Student: The target is a TetR family transcriptional regulator from Eubacteriales: MPEQLFYELDIDKRNRIIDAGLREFAEQSYNEASTNRIVKAAGIGKGSLFKYFKNKEDFYFYVLDSLIADLVEDVKDDISSLKGDIFDIIIGYAEIEFNWHMNNPDKYKLMKRAFIEDNSVMFQKTMDRYREAGNLMYYNLLKDADTVRLKPANDKLINVLKWIIEGYNNDFNKKIDAFADIDDMKKMYIKELKEYMEIIKKGIYK

The starting nanobody, numbered sequentially along its chain, is: DVQLVESGGGLVQPGGSLRLSCAASESLFYFYEIAWYRQGPGEQRELVAVIQFFGSTVYADSVKGRFTISRDNAKNMVYLLMSNLRPEDTAVYYCNRENRGPWGQGTQVTVSS

Here is the predicted structure of the unmutated complex.
């Protein structure tokens, strides 16, 4: 949580600090990220960052929080227009999020580094921090889904879908650099997601 | 853009209490941070309190221990419970998405004997 002093800065200065953090954490692992490079890029004094944030970890998570807030703000209208059963909504959401990542490559680079599985302690802290928000996101996304074609669903189904989508995204991101064309990458991403959803549909459609 | 509408202001005696409300036109699921600000007569707008989605809070030093910010995501509401009010708390109070969005009309709080 930032200190009161950070929230008292003008918006342009706050944004420069956040953007400097985003760029550094996108290009470097958490451990290799330099607060000295961040303050220089933001145009602030070396000690000023730690007047605003208790430590590098608090700043890192505020940058991630800000990144997620930008994603949510940019896509909320498209998400609220999604209709259909849980599979229709999941596929629609996946396409919306994919398009956002392609339109925001610097932010996407940090998203990959922060949320793609590795062995770091910081990756585990990141998963723990955002686990409840992720669960609530899936619940809110799916709570009004059309259930006419489904067997009775419960919270177990939502968790299974969440785990499969997270694992799929993790595995797909290992392939991402093999694509030369963004449109081909999107087609493959959606096509394979639909194939996994078809397997699950056979277990829960009437 | 989301609309945030402030309410609950009024005239109160020193030492009194008020609860301000911030109603969102959309689900608070989409808004990670929300803050209360205030602007006194002839003064700059200043931070009062911030609340994150999961309930972590920050308070201005001038209101710590007297004010409590809270959020009810299911009702799309953010609240500011103000206790032990002082004349210097007299201001127009605004809720806003931290770093974003236009300012609303605010709600007037007047602390006067």
């Amino acid at each position: 949580m930032p200190e009161q002093l950070f929230y008292e800065l003008d918006i342009d200065k706050r944004n420069r600090i956040i953007d400097a953090g985003l760029r550094e954490f996108a290009e470097q692992s958490y451990n290799e990220a330099s607060t000295n490079r961040i303050v220089k890029a933001a145009g602030i004094g070396k000690g000023s960052l730690f007047k605003y944030f208790k430590n590098k970890e608090d700043f890192y998570f505020y940058v991630l929080d800000s990144l997620i807030a930008d994603l949510v703000e940019d896509v909320k209208d498209d998400i609220s227009s999604l209709k259909g059963d849980i599979f229709d909504i999941i596929i629609g959401y996946a396409e919306i999020e994919f398009n956002w990542h392609m339109n925001n490559p610097d932010k996407y680079k940090l998203m990959k580094r922060a949320f793609i599985e590795d062995n770091s302690v910081m990756f585990q802290k990141t998963m723990d921090r955002y686990r409840e928000a992720g669960n609530l996101m899936y619940y809110n996304l799916l709570k009004d889904a059309d259930t006419v074609r489904l067997k009775p669903a419960n919270d177990k189904l939502i968790n299974v879908l969440k785990w499969i989508i997270e694992g799929y995204n993790n595995d797909f991101n290992k392939k991402i650099d093999a694509f030369a064309d963004i449109d081909d990458m999107k087609k493959m991403y959606i096509k394979e997601l639909k194939e996994y959803m078809e397997i699950i549909k056979k277990g829960i459609y009437k | 853009d989301v609309q945030l509408v402030e309410s609950g202001g009024g005239l109160v005696q020193p030492g009194g209490s008020l609860r301000l409300s911030c109603a969102a036109s959309e689900s608070l699921f989409y808004f990670y941070e929300i803050a209360w600000y205030r602007q006194g007569p002839g003064e700059q707008r200043e931070l009062v309190a911030v609340i994150q989605f999961f309930g972590s809070t920050v308070y201005a030093d001038s209101v710590k221990g007297r004010f409590t910010i809270s959020r009810d995501n299911a009702k799309n509401m953010v609240y500011l419970l103000m206790s032990n009010l002082r004349p210097e708390d007299t201001a127009v109070y605004y809720c806003n998405r931290e770093n974003r969005g236009p300012w609303g009309q605010g709600t007037q709080v007047t602390v006067s004997s």

Tutor: No binder here has been made or tested; structures and binding effects alike are predictions.

Student: Is F31->W + Y32->F + T57->S + V58->H a stronger or weaker candidate than the start?

Tutor: Neither; it is predicted to be about equivalent, so the start remains the parent. In a shifted pose, W31 gains packing on target I68, V72 and A133, and H58 hydrogen-bonds to target Q4, but binder Y30 leaves V72 and K76. Gains and losses may cancel.

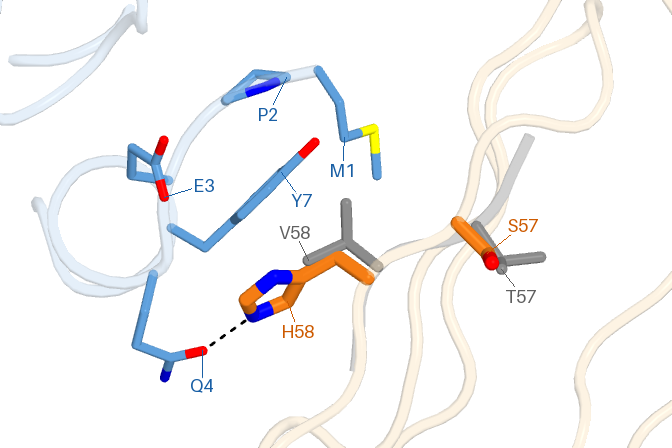
V58->H and T57->S near target M1, Q4 and Y7, with old side chains gray, new ones orange and target residues blue. Here and below, any dashes link polar atoms that lie close in one sampled model; the text counts only contacts that most of the models share.

Student: Would Y30->T + Q52->K + Y59->L + E98->Y lose grip?

Tutor: Yes, its predicted grip loosens. K52 gains a salt bridge to target D65, and Y98 trades a hydrogen bond to target Y62 for contacts with Y7 and R14. Position 30 moves from target V72 and K76 to L136. These contacts don't single out a cause.

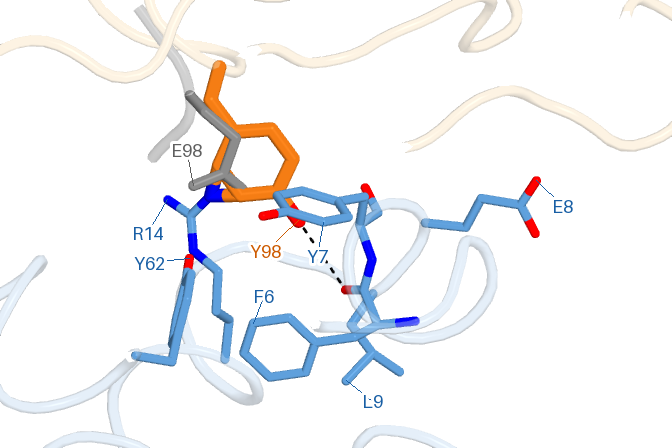
E98->Y near target Y7, R14 and Y62.

Student: True or false: Y30->M + V58->I binds less well than the parent.

Tutor: False; it is expected to bind about as well. I58 extends its packing to target E3 and Y7, and M30 settles on L136, but binder F53 and F54 lose target L136 and A133. The parent stays.

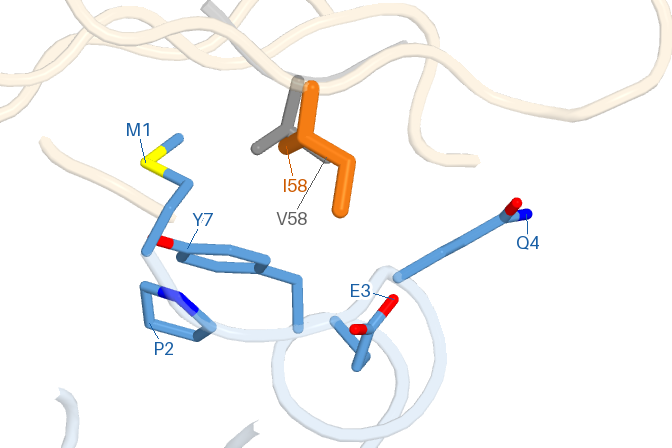
V58->I near target M1, E3, Q4 and Y7.

Student: Is V50->Y + F53->W worth pursuing?

Tutor: No, it is predicted to bind far worse. In the parent's CDR2, V50 rests on target M1 and Y7, and F53 on L136. Larger rings may not fit, but the mutant has no reliable pose to check.

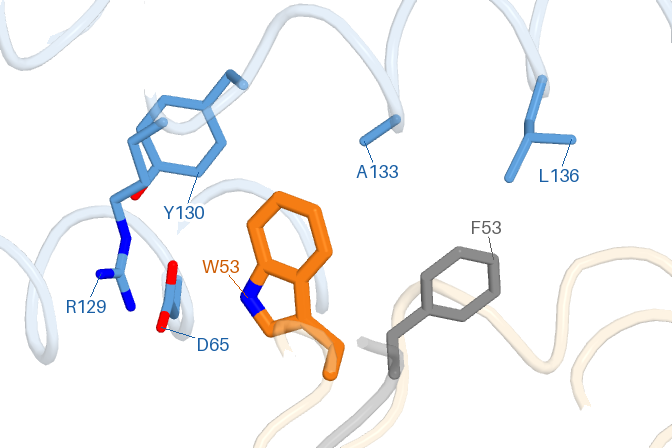
F53->W near target D65, A133 and L136.

Student: What does N99->W do to predicted binding?

Tutor: Nothing. N99, in CDR3, only grazes target I11 and R14. Tryptophan packs on I11, but with no evident benefit, so we keep asparagine.

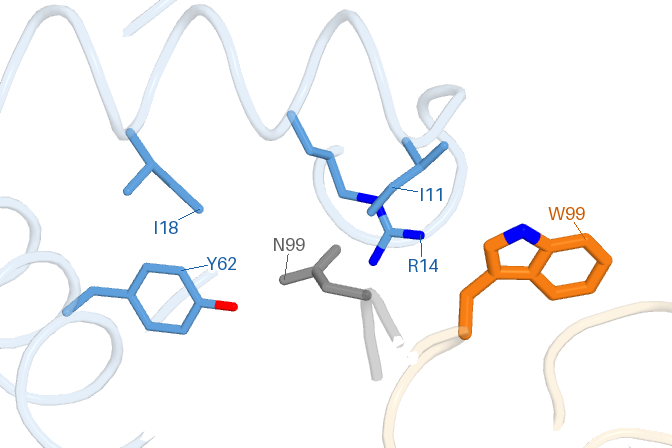
N99->W near target I11, R14 and I18.

Student: Is E26->H stronger or weaker?

Tutor: Stronger, the predictions say, and it becomes the parent. This CDR1 residue gives up a salt bridge with target K76 and packs against it instead. The pose shifts, bringing binder V2 onto K76, L28 onto V72 and Y30 onto L136. Similar shifts occur without a gain, so the contacts explain this only partly.

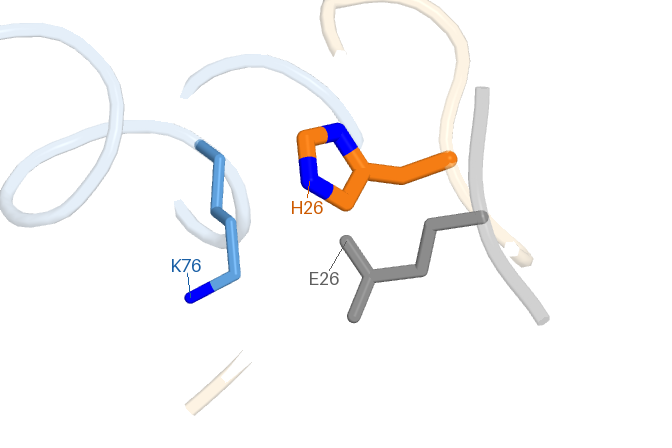
E26->H beside target K76.

Student: Would L28->R + Y30->D + F31->K + V58->M lose grip?

Tutor: Yes, its modelled grip loosens greatly. R28 loses target V72 and I79, D30 loses L136, M137 and N140, and K31 keeps V72 but loses I68, A133 and M137. M58 retains its contacts. Putting charges against this hydrophobic patch is the likely problem.

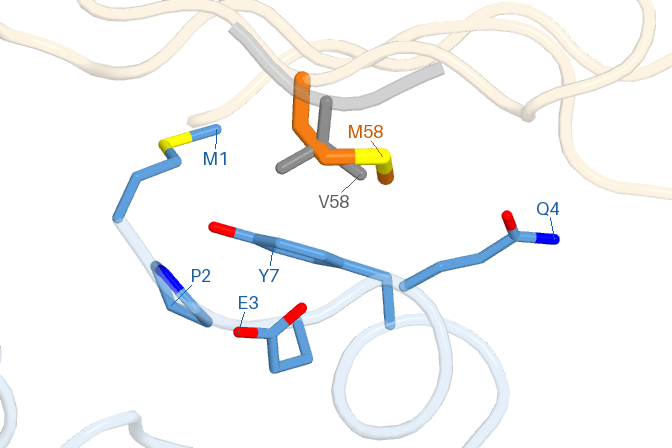
V58->M near target M1, Q4 and Y7.

Student: True or false: L28->V + Y32->D + F53->N + S56->R binds less well than the parent.

Tutor: True; it is predicted to bind far less well, and no dependable pose emerges. In the parent, L28 and Y32 both cover target V72, F53 meets A133 and S56 meets M1. Shrinking the first three may remove needed packing, and D32 could repel target E73, tyrosine's hydrogen-bond partner.

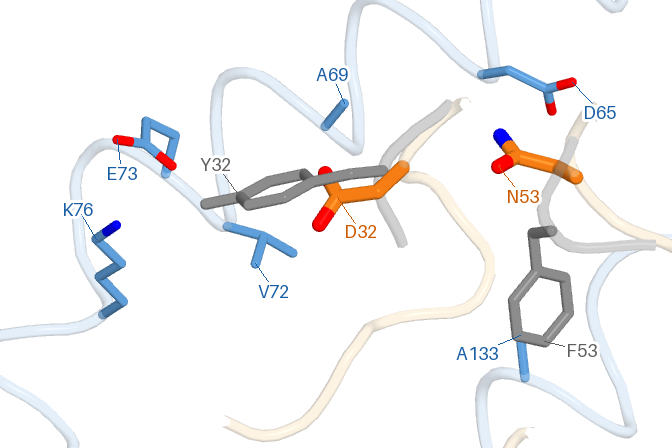
F53->N and Y32->D near target D65, V72, E73 and A133.

Student: Is Y30->D + R100->S worth pursuing?

Tutor: No, computed binding is worse. Y30 packs on target L136 and hydrogen-bonds to N140 and the M137 backbone, whereas aspartate only brushes L136. S100 loses arginine's contacts with target I11 and N15. Either mutation could be responsible.

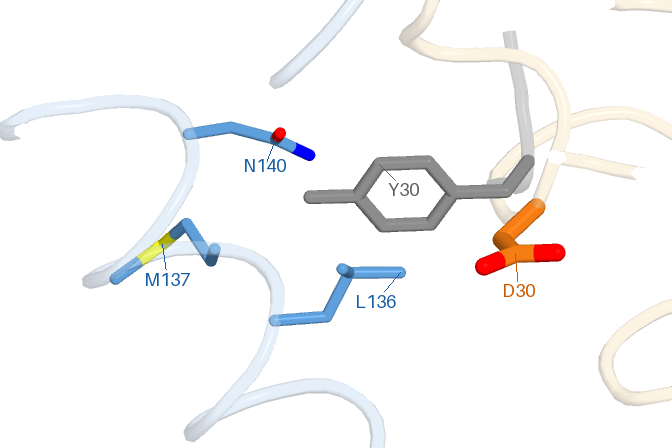
Y30->D near target L136, M137 and N140.

Student: A verdict on the predicted effect of Y59->L?

Tutor: None. Both side chains hardly reach target Q4, so this position probably contributes little. The parent stays.

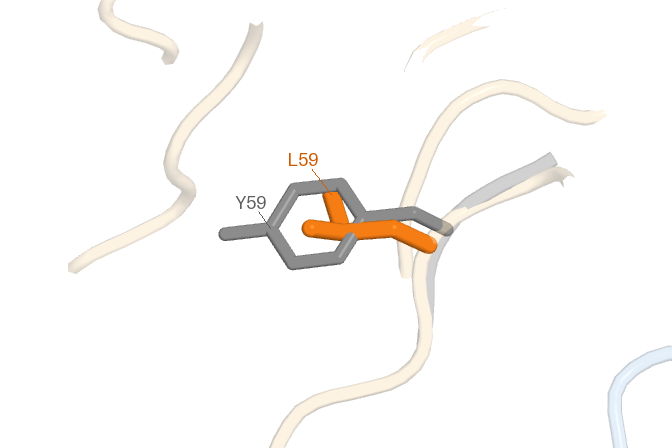
Y59->L, with no target residue close enough to draw.

Student: Is Y59->F + E98->D stronger or weaker?

Tutor: Neither; modelled binding is about equal, and we keep the parent. F59 stays peripheral. The shorter D98 retains the salt bridge to target R14 and swaps the Y62 hydrogen bond for packing on Y7.

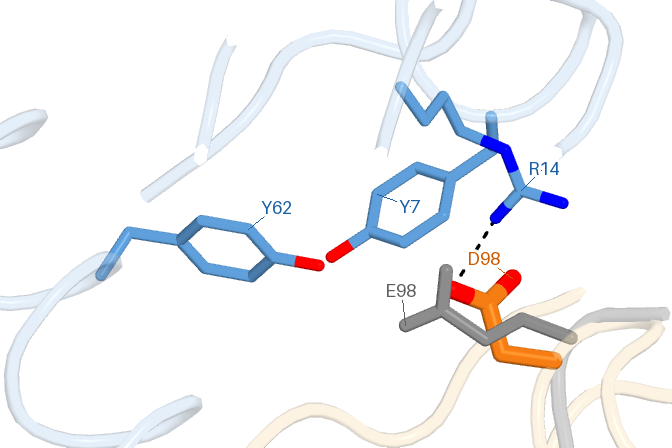
E98->D near target Y7, R14 and Y62.

Student: Would Y30->H + E98->V lose grip?

Tutor: No, its predicted grip tightens, making it the new parent. H30 packs on target A133, L136 and M137 and hydrogen-bonds to the A133 backbone, while the backbone of binder S27 bonds to N140. V98 gives up the R14 salt bridge and Y62 hydrogen bond but packs on Y7. Closer packing may outweigh those losses, though neither mutation can be credited alone.

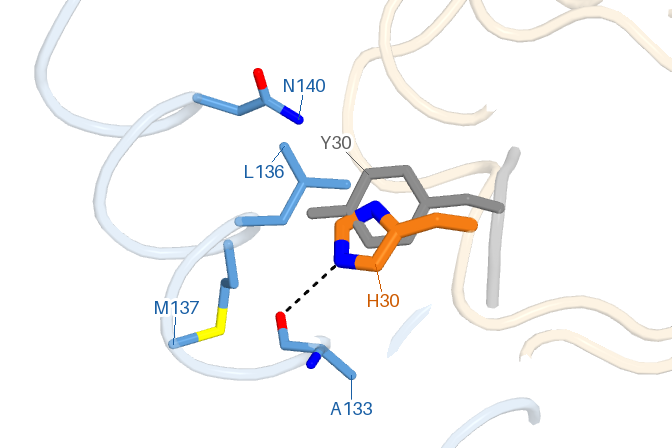
Y30->H near target A133, L136, M137 and N140.

Student: True or false: Q52->N + F53->L + S56->E + R100->N binds less well than the parent.

Tutor: False; it is predicted to bind better, and all four carry forward. N52 and E56 keep contact with target M1, while L53 moves from A133 to D65. N100 removes a positive charge near target R14, and binder N99 now hydrogen-bonds to R14 while R97 forms a salt bridge with D70. Relieved repulsion may help, but the earlier mutant with S100 shows that removing this charge guarantees nothing.

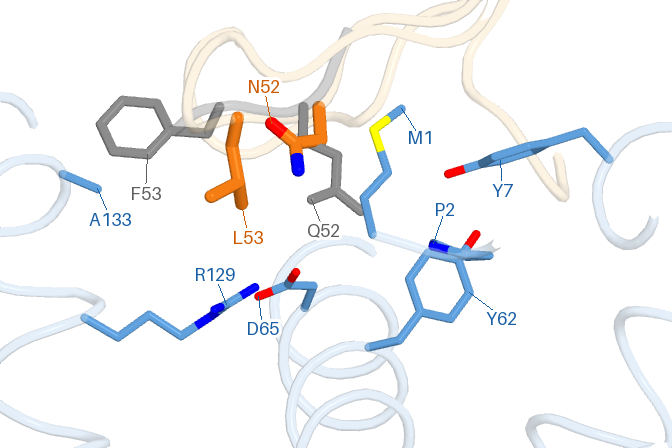
Q52->N and F53->L near target M1, D65 and A133.

Student: Is F31->M + E56->D worth pursuing?

Tutor: Not for binding, which is predicted to be about unchanged. Methionine covers the same target residues as phenylalanine, I68, V72, A133 and M137, suggesting that hydrophobic bulk suffices without a ring. D56 still meets M1.

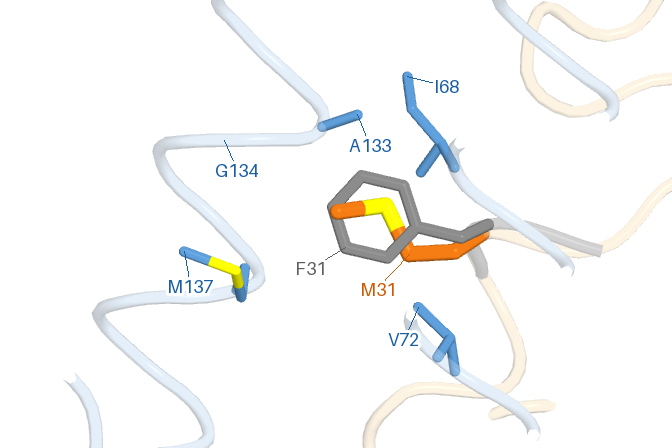
F31->M near target I68, V72, A133 and M137.

Student: And a verdict on the predicted effect of Y59->F + R97->E?

Tutor: None. F59 again sits at the margin. E97 loses the salt bridge to target D70 but still packs on A69, so that bridge appears dispensable. The parent stays.

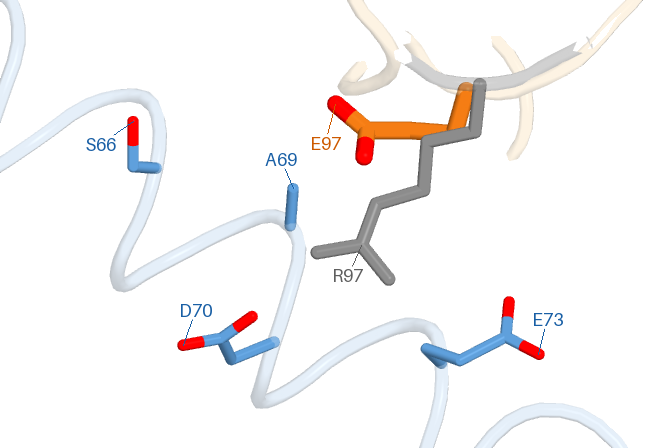
R97->E near target A69, D70 and E73.

Student: Which design is best overall?

Tutor: The one carrying E26->H + Y30->H + Q52->N + F53->L + S56->E + E98->V + R100->N. It is predicted to bind far better than the start, with a confidently modelled interface: DVQLVESGGGLVQPGGSLRLSCAASHSLFHFYEIAWYRQGPGEQRELVAVINLFGETVYADSVKGRFTISRDNAKNMVYLLMSNLRPEDTAVYYCNRVNNGPWGQGTQVTVSS

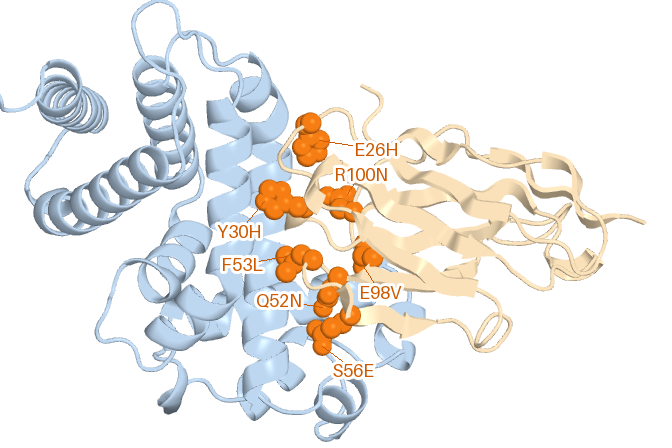
The final complex, with the target pale blue, the binder pale orange and side chains that differ from the start as orange spheres.

Student: What does this target want from a binder?

Tutor: The predictions favor hydrophobic side chains at binder positions 28 and 31, covering the target's helical patch of I68, V72, I79, A133 and M137. Around them, they favor histidine at 26 against K76, histidine at 30 against A133 and L136, and an aromatic at 32 on V72.

Near the target's N-terminus, binder V50, V58 and V98 pack on Y7, while E33, never varied, hydrogen-bonds to Y7 and Y62. Neutral N99 bonds to target R14, and L53 lies against D65. Position 59 is tolerant, and salt bridges from 26, 97 and 98 appear unnecessary.

The predictions argue against charges at 28, 30 and 31, enlarging 50 and 53 together, and shrinking 28, 32 and 53 together, though each warning rests on combined mutations.